Reshaping a minibinder against an actinomycete N-acetyltransferase domain

The target is an N-acetyltransferase domain-containing protein from Actinomycetes.

Target sequence: MALFLPDLTTERLVLRHWPAEDVAAVVAGQRRPHWAADFPADGERLIAGIIAGNPGRPHGHRLMIERETGLTVGGIGLKLPPTDGAVEFGYGIVASRRCRGYTTEAVRALVAHARTLPGVTQVHATVDPANVPSVRVLEKAGLRRDGVVETDEGPLHRYVAE

Starting minibinder sequence: SFKEFFKELRPLVRELRKEIKNGASKEKLKESVKEIYDLLAKYFDPKNGLAIFFRKAFDAVLKIIDGFDKDDSDKDKAKRKLRALYLEIRYFS

Structure prediction before any mutation:
Amino acid sequence: MALFLPDLTTERLVLRHWPAEDVAAVVAGQRRPHWAADFPADGERLIAGIIAGNPGRPHGHRLMIERETGLTVGGIGLKLPPTDGAVEFGYGIVASRRCRGYTTEAVRALVAHARTLPGVTQVHATVDPANVPSVRVLEKAGLRRDGVVETDEGPLHRYVAE
Amino acid sequence: SFKEFFKELRPLVRELRKEIKNGASKEKLKESVKEIYDLLAKYFDPKNGLAIFFRKAFDAVLKIIDGFDKDDSDKDKAKRKLRALYLEIRYFS
């Protein structure tokens, strides 16, 4: 799908659909050039494993690349396919790049991109309310809490893009 | 397959969290973590990225369990970490 292949560019980041070689390297536990020293983060190892485990299946996951250095510093993505027009997203950033507004910047760009996708009428994230940093990212990115998602492990808060 | 691995992993993670909530002994909790390590070895080469991810996650849980005698808040820490992990896994089941 062309919508998942082109880079998304922000002021300080490039959000790039995972190249096959990066997926393979993360799964194999091998480093590639142009990764920040602390990349991959734990979440990116999980995402890469899932991508590799579903070969040929389109996905909405992207690397976060810092433009200034060319280093890969995190990941962000849409959890495809949408359900009744709603698509969920998630994100993670390496410790060395936190508290710079990068994640908020990435979320804003991904949400704007998701609204252009055919069949998508709502973009949302689900977060543990105890994860205060993630809640702050969502609020700063302009998402509004609109509900509670009950799970086997207790309630999560649902945030929706306006 | 990854789907089969996640199907087997979810109940082990859920049971471990339940055992912590119910005050199971450190020995029982460590046995439960060992079952998870055995499952990783069943499905993955040790260098596999998912194996590394889960081993690192459960190594951290074991360190928290070792501290249970010192600080009651450590049980809450372990439960929160396991809850976060379980919820990430549910996306891919």

Every structure and binding outcome described here is computed, and none has been measured.

Problem: What does G49->W, in helix 3 of the binder, do to the starting design?

Solution: It is predicted to be tolerated. The glycine makes a backbone hydrogen bond with target V27. Tryptophan instead lies against target V27 and R45 and hydrogen bonds to the backbone of R45, while a few contacts elsewhere drop away. Gains and losses seem to cancel. The starting design remains the template, the best design so far, on which each new mutant is built.

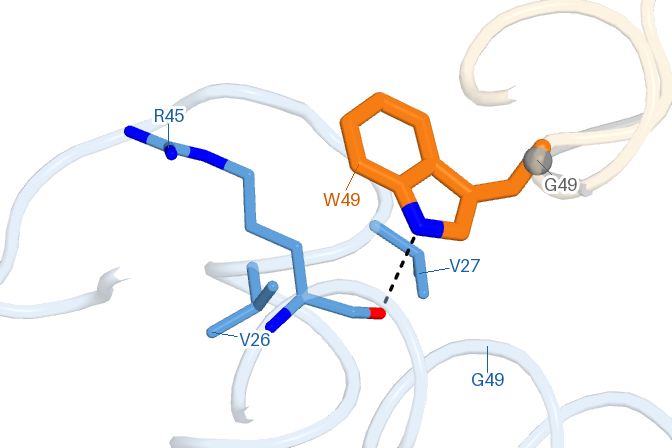
G49->W beside target V27 and R45, with the old binder laid onto the new pose, the old side chain in gray, the new one in orange and target residues in blue. These views use one predicted model apiece and draw its polar contacts as dashes; the text goes by what most predictions agree on, which may be fewer bonds.

Problem: How does the binder respond to R14->N/R83->Y/L87->Q, spread over helices 1 and 4?

Solution: The combination is predicted to be tolerated, and the template stays. Binder R14 and R83 give up their salt bridges to target D152 and D128, and glutamine does not keep the contacts that L87 makes with target T151 and L156. The binder shifts, however, and its new Y83 rests on target T151, E153 and L156, which may compensate.

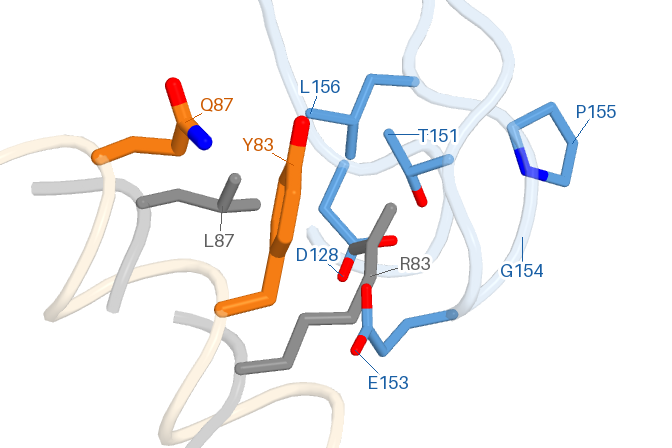
R83->Y and L87->Q with target D128, T151, E153 and L156.

Problem: What comes of E88->W in binder helix 4?

Solution: This substitution is predicted to be advantageous. The glutamate holds a charged side chain against the nonpolar target L46. Tryptophan covers both L46 and target G43, and since glycine leaves an open patch on a helix surface, a broad ring is plausibly the better fit. Elsewhere some contacts fade, but binder L50 reaches target I50 and binder R90 reaches target T151 and L156. This mutant becomes the template.

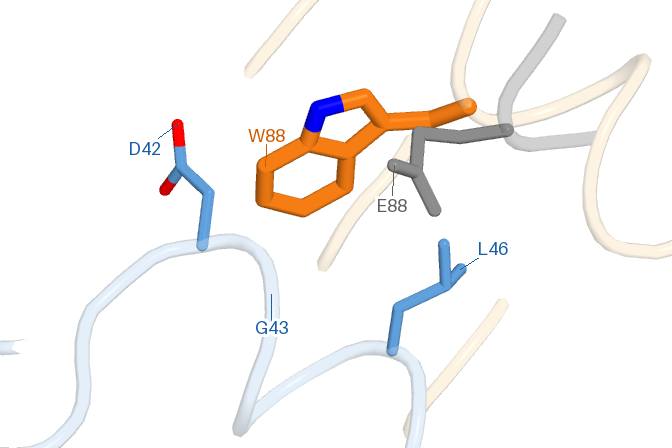
E88->W next to target D42, G43 and L46.

Problem: How does L50->M, in binder helix 3, fare?

Solution: It is predicted to be damaging, so leucine stays. Binder L50 sits against target G49 and I50, whereas the methionine mutant cannot be placed reliably on the target. Both residues are hydrophobic, which suggests that methionine's length and flexibility are at fault, though there are no new contacts to confirm it.

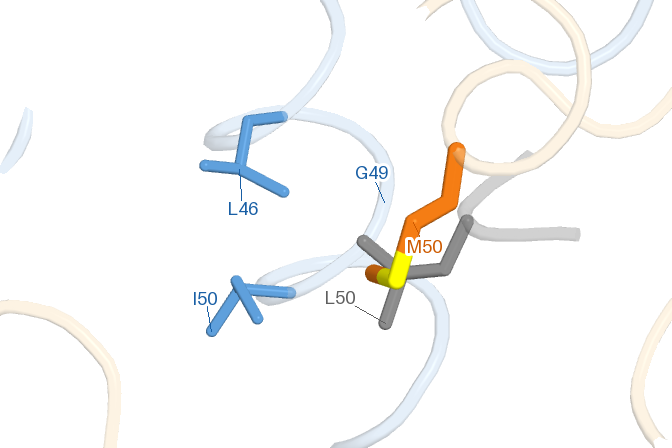
L50->M with target L46, G49 and I50.

Problem: What about L50->A at the same binder position?

Solution: Alanine is predicted to be tolerated. It only grazes target G49 and gives up the leucine's contact with target I50, at no apparent cost. The full bulk of leucine therefore seems unnecessary here. The template is unchanged.

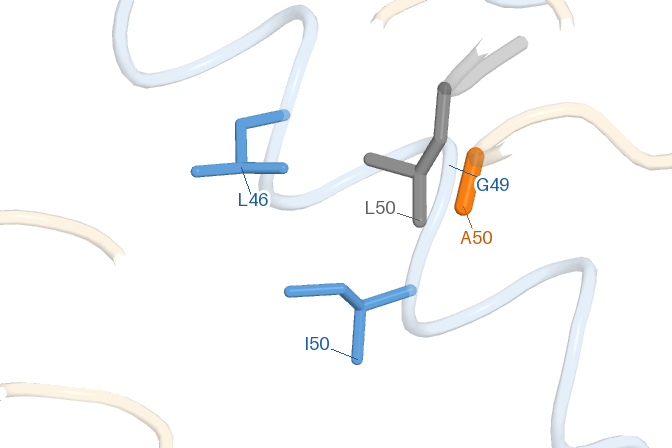
L50->A with target L46, G49 and I50.

Problem: What is the effect of F6->Y in binder helix 1?

Solution: The substitution is predicted to be damaging and is dropped. Phenylalanine leans on target I50, but tyrosine finds no lasting contact, and binder R90 also loses touch with target L156. The only chemical difference is a hydroxyl group, which may be hard to accommodate beside a nonpolar surface that offers it no hydrogen bond.

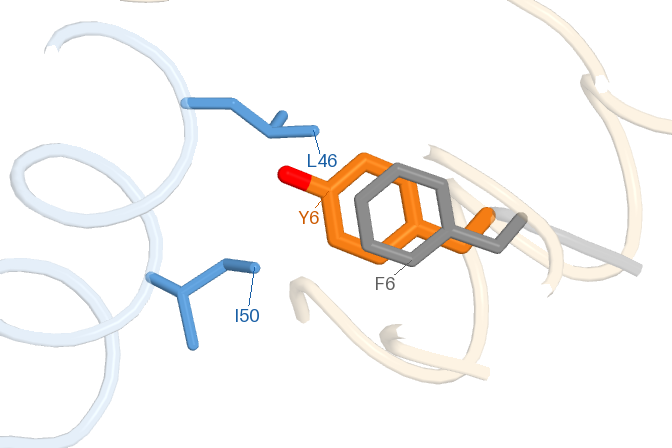
F6->Y near target L46 and I50.

Problem: Back in binder helix 3, what does L50->Y do?

Solution: It is predicted to be severely damaging, and the template keeps its leucine. That residue meets target G49 and I50, but with tyrosine no dependable binding arrangement emerges. Together with the methionine and alanine results, this suggests a tight space where a side chain can shrink more easily than it can lengthen.

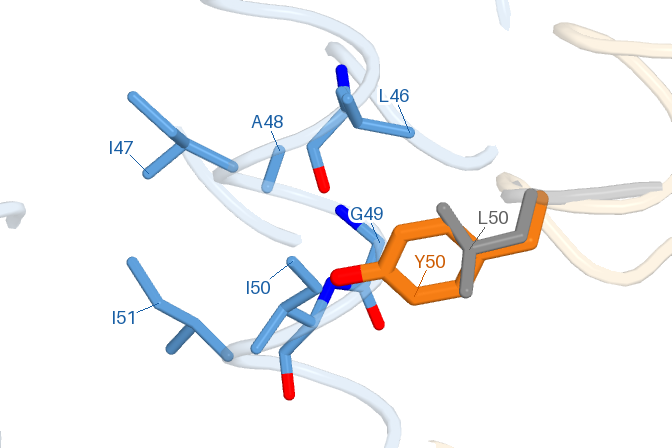
L50->Y laid onto the earlier design's pose, with target L46 through I51.

Problem: What happens with L87->A in binder helix 4?

Solution: This mutant is predicted to be highly damaging and is set aside. Binder L87 presses against target L156, and once it is cut back to a methyl group the position of the whole binder becomes uncertain. The leucine pairing may be a hydrophobic anchor. Glutamine was tolerated here earlier, but it came with binder Y83, which covered L156 and perhaps stood in for the leucine.

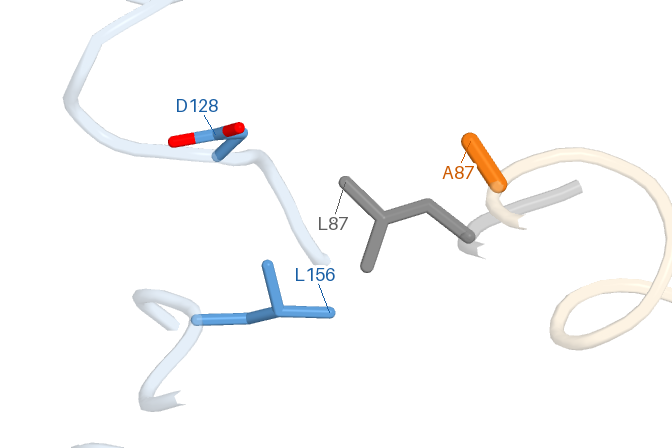
L87->A with target D128 and L156.

Problem: What follows from K56->D, a charge reversal in binder helix 3?

Solution: The reversal is predicted to be advantageous, and D56 joins the template. Neither residue holds a steady target contact in this comparison, so direct contacts do not explain the gain. Electrostatics might: in the starting design, K56 pairs with target D42 but also lies near the positive target R45, a neighbor that would favor aspartate.

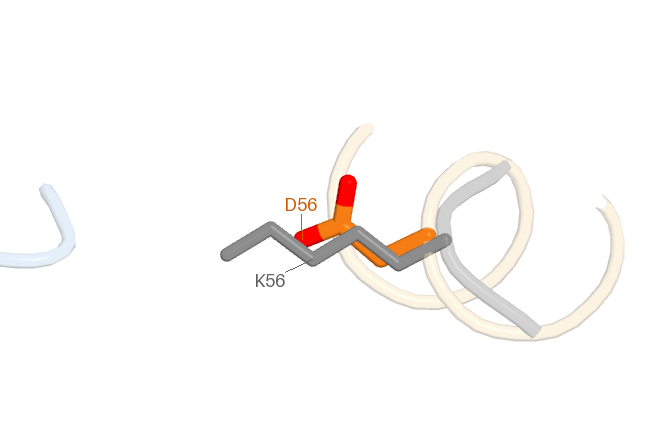
K56->D, with no target residue close enough to be drawn.

Problem: On this template, how does L50->V in binder helix 3 perform?

Solution: Valine is predicted to be strongly advantageous and is carried forward. In the current template leucine touches target L46 and G49, while valine touches both of these and target I50 as well. Binder R14 also gains a contact with target E153, though binder F6 loses one with L46. A compact, branched side chain probably fills the space that alanine leaves empty, without the crowding that methionine or tyrosine might cause.

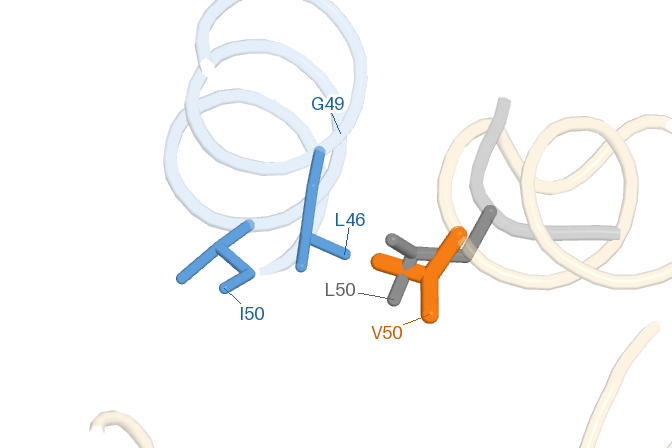
L50->V with target L46, G49 and I50.

Problem: What does D45->T do in the binder loop before helix 3?

Solution: It is predicted to be tolerated, leaving the template as it is. Neither aspartate nor threonine engages the target consistently, so the charge at this loop position appears to matter little.

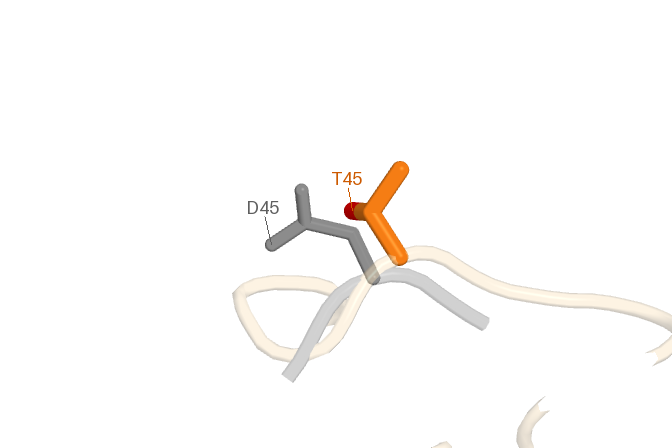
D45->T, with no target residue near enough to appear.

Problem: How does R90->Q in binder helix 4 turn out?

Solution: Glutamine is predicted to be tolerated, but is not adopted. Arginine lies along target T151 and L156, and the shorter glutamine keeps only T151. The arginine forms no salt bridge with the target, which may be why its charge can be spared.

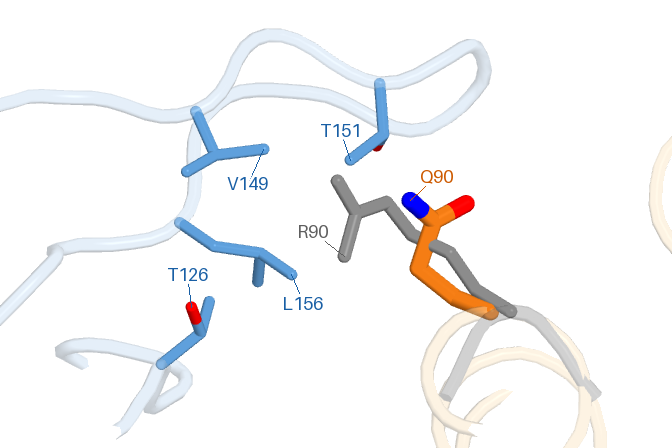
R90->Q with target V149, T151 and L156.

Problem: And R83->H, in the same binder helix?

Solution: This too is predicted to be tolerated. Arginine makes a salt bridge with target D128 and a hydrogen bond to the backbone of target E153. Histidine hydrogen bonds to both residues, apparently serving the same partners about as well. The template retains R83.

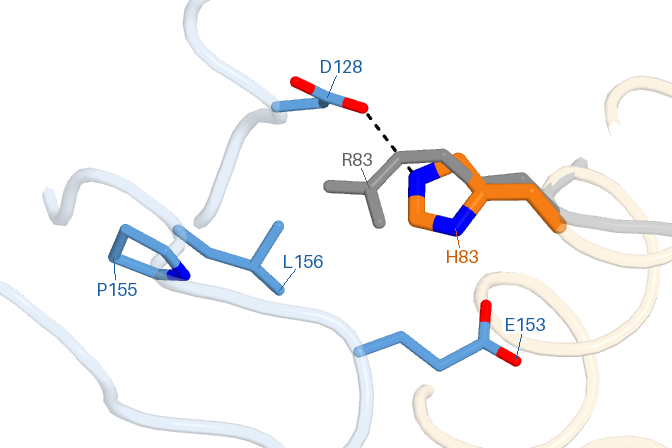
R83->H with target D128, E153, P155 and L156.

Problem: What is the result of W88->L/Y91->S/F92->Y, toward the end of binder helix 4?

Solution: Together they are predicted to be severely damaging, and none is kept. Leucine still reaches target G43 and L46, as tryptophan does. Binder Y92 preserves the phenylalanine's contacts with target L46, I47 and I50 and adds target K79. The clearest loss is at binder Y91, which lies against target K79, E88 and F89 and hydrogen bonds to target K79 and G90, whereas serine merely brushes K79 and E88. That makes the serine a suspect, but this mutant alone cannot apportion the blame.

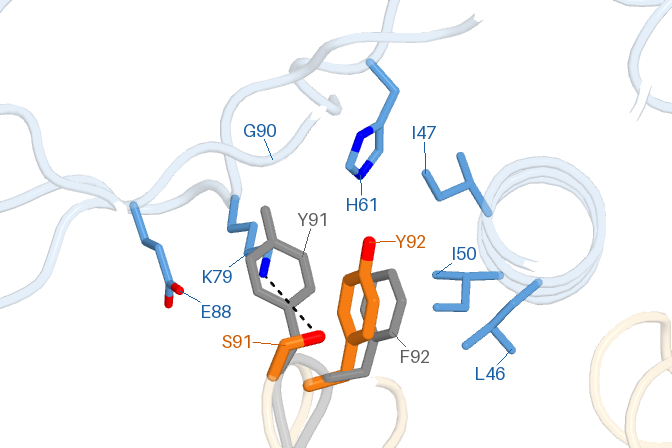
F92->Y and Y91->S with target L46, I47, I50, K79, E88 and G90.

Problem: What does F53->D do in binder helix 3?

Solution: It is predicted to be very damaging, so F53 stays. The phenylalanine ring spans target D42, R45 and L46, and the aspartate mutant yields no trustworthy model of the complex. Although aspartate could in principle pair with R45, it removes the nonpolar cover from L46 and brings a negative charge toward D42. Either could account for the loss.

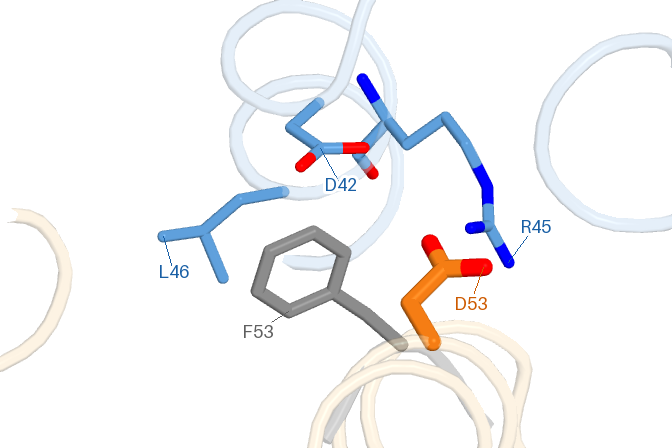
F53->D laid onto the earlier design's pose, with target D42, R45 and L46.

Problem: How does the binder take A57->Q/D74->I/R90->Y, in helices 3 and 4?

Solution: The set is predicted to be advantageous, and all three enter the template. Where alanine has no stable contact, binder Q57 hydrogen bonds to target D42. Binder Y90 keeps the arginine's contacts with target T151 and L156 and extends to target V149, a largely nonpolar strand surface that should suit a ring. Binder position 74 makes no regular contact before or after. The new hydrogen bond and wider packing are both plausible contributors, but no single substitution can be credited.

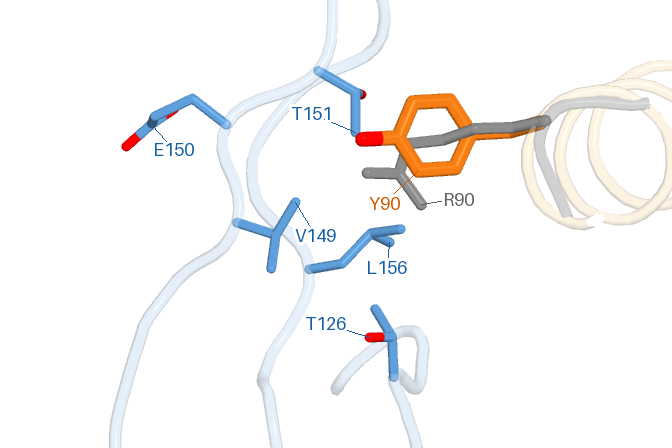
R90->Y with target V149, T151 and L156.

Problem: What does Y91->S in binder helix 4 do by itself?

Solution: Alone, it is predicted to be severely damaging, and the template keeps Y91. Serine retains the backbone hydrogen bond to target K79 but loses the ring's packing against target K79, E88 and F89. More distant contacts also disappear, including that of binder Q57 with target D42. The tyrosine side chain thus appears to be what matters, and its removal could be enough to explain the earlier triple mutant that contained it.

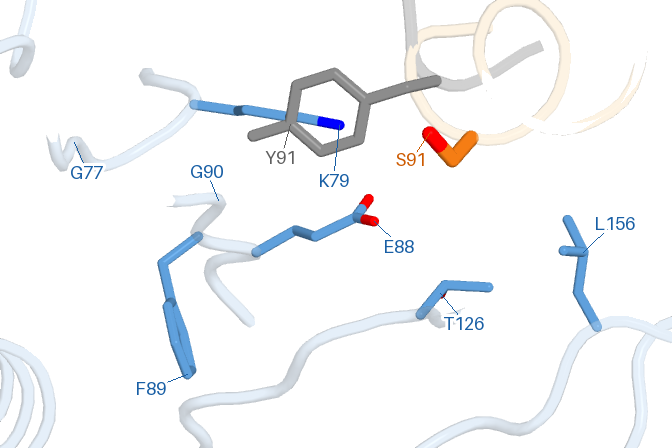
Y91->S with target K79, E88, F89 and G90.

Problem: What is the outcome of R14->H in binder helix 1?

Solution: Histidine is predicted to be tolerated, and the template does not change. Arginine rests on target D152 and E153 and hydrogen bonds to the backbone of D152. Histidine stays against D152 and hydrogen bonds to E153 instead, seemingly an even trade along this acidic loop.

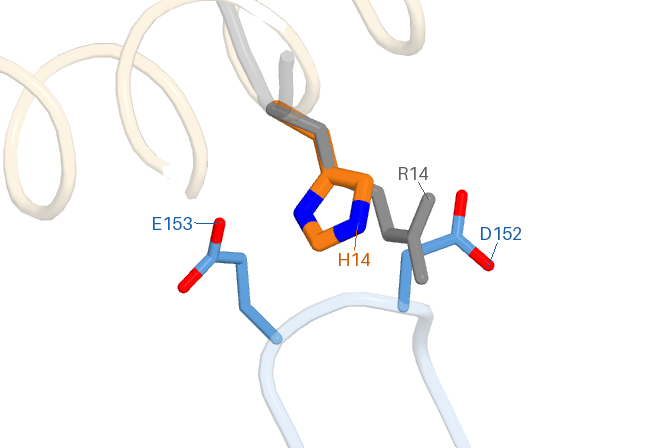
R14->H with target D152 and E153.

The best design overall carries L50->V/K56->D/A57->Q/D74->I/E88->W/R90->Y. Compared with the start, the combination is predicted to be strongly advantageous, and its interface is modelled with confidence.

Final minibinder sequence: SFKEFFKELRPLVRELRKEIKNGASKEKLKESVKEIYDLLAKYFDPKNGVAIFFRDQFDAVLKIIDGFDKDDSIKDKAKRKLRALYLWIYYFS

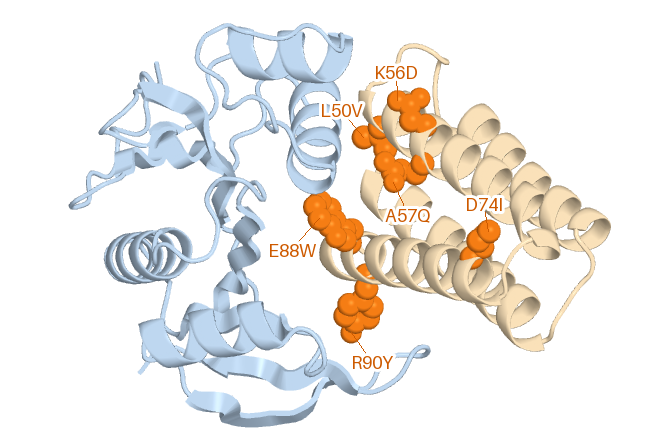
The whole final complex, with the target in pale blue, the binder in pale orange and the side chains that differ from the start as orange spheres.

The predictions favor a binder that covers the target helix from D42 to G53 with well-fitted hydrophobic side chains. Binder F6, F53, W88 and F92 supply aromatic rings, supported by F2 and F54, while binder position 50 does best with a compact valine. Polar residues line the edge of this patch: in the final model, binder D56 forms a salt bridge with target R45, and binder Q57 hydrogen bonds to target D42.

On the target's strands, the predictions favor binder Y91 against target K79, E88 and F89, and binder L87 against target L156. Binder position 90 is more accommodating, with tyrosine in the best design. The acidic target residues D128, D152 and E153 are met by binder R14, R17 and R83, and histidine can supply hydrogen bonds at either 14 or 83.

The changes to avoid in the binder, as predicted, are a long or bulky residue at 50, an added hydroxyl at 6, an acid in place of the ring at 53, and a small side chain at 87 or 91.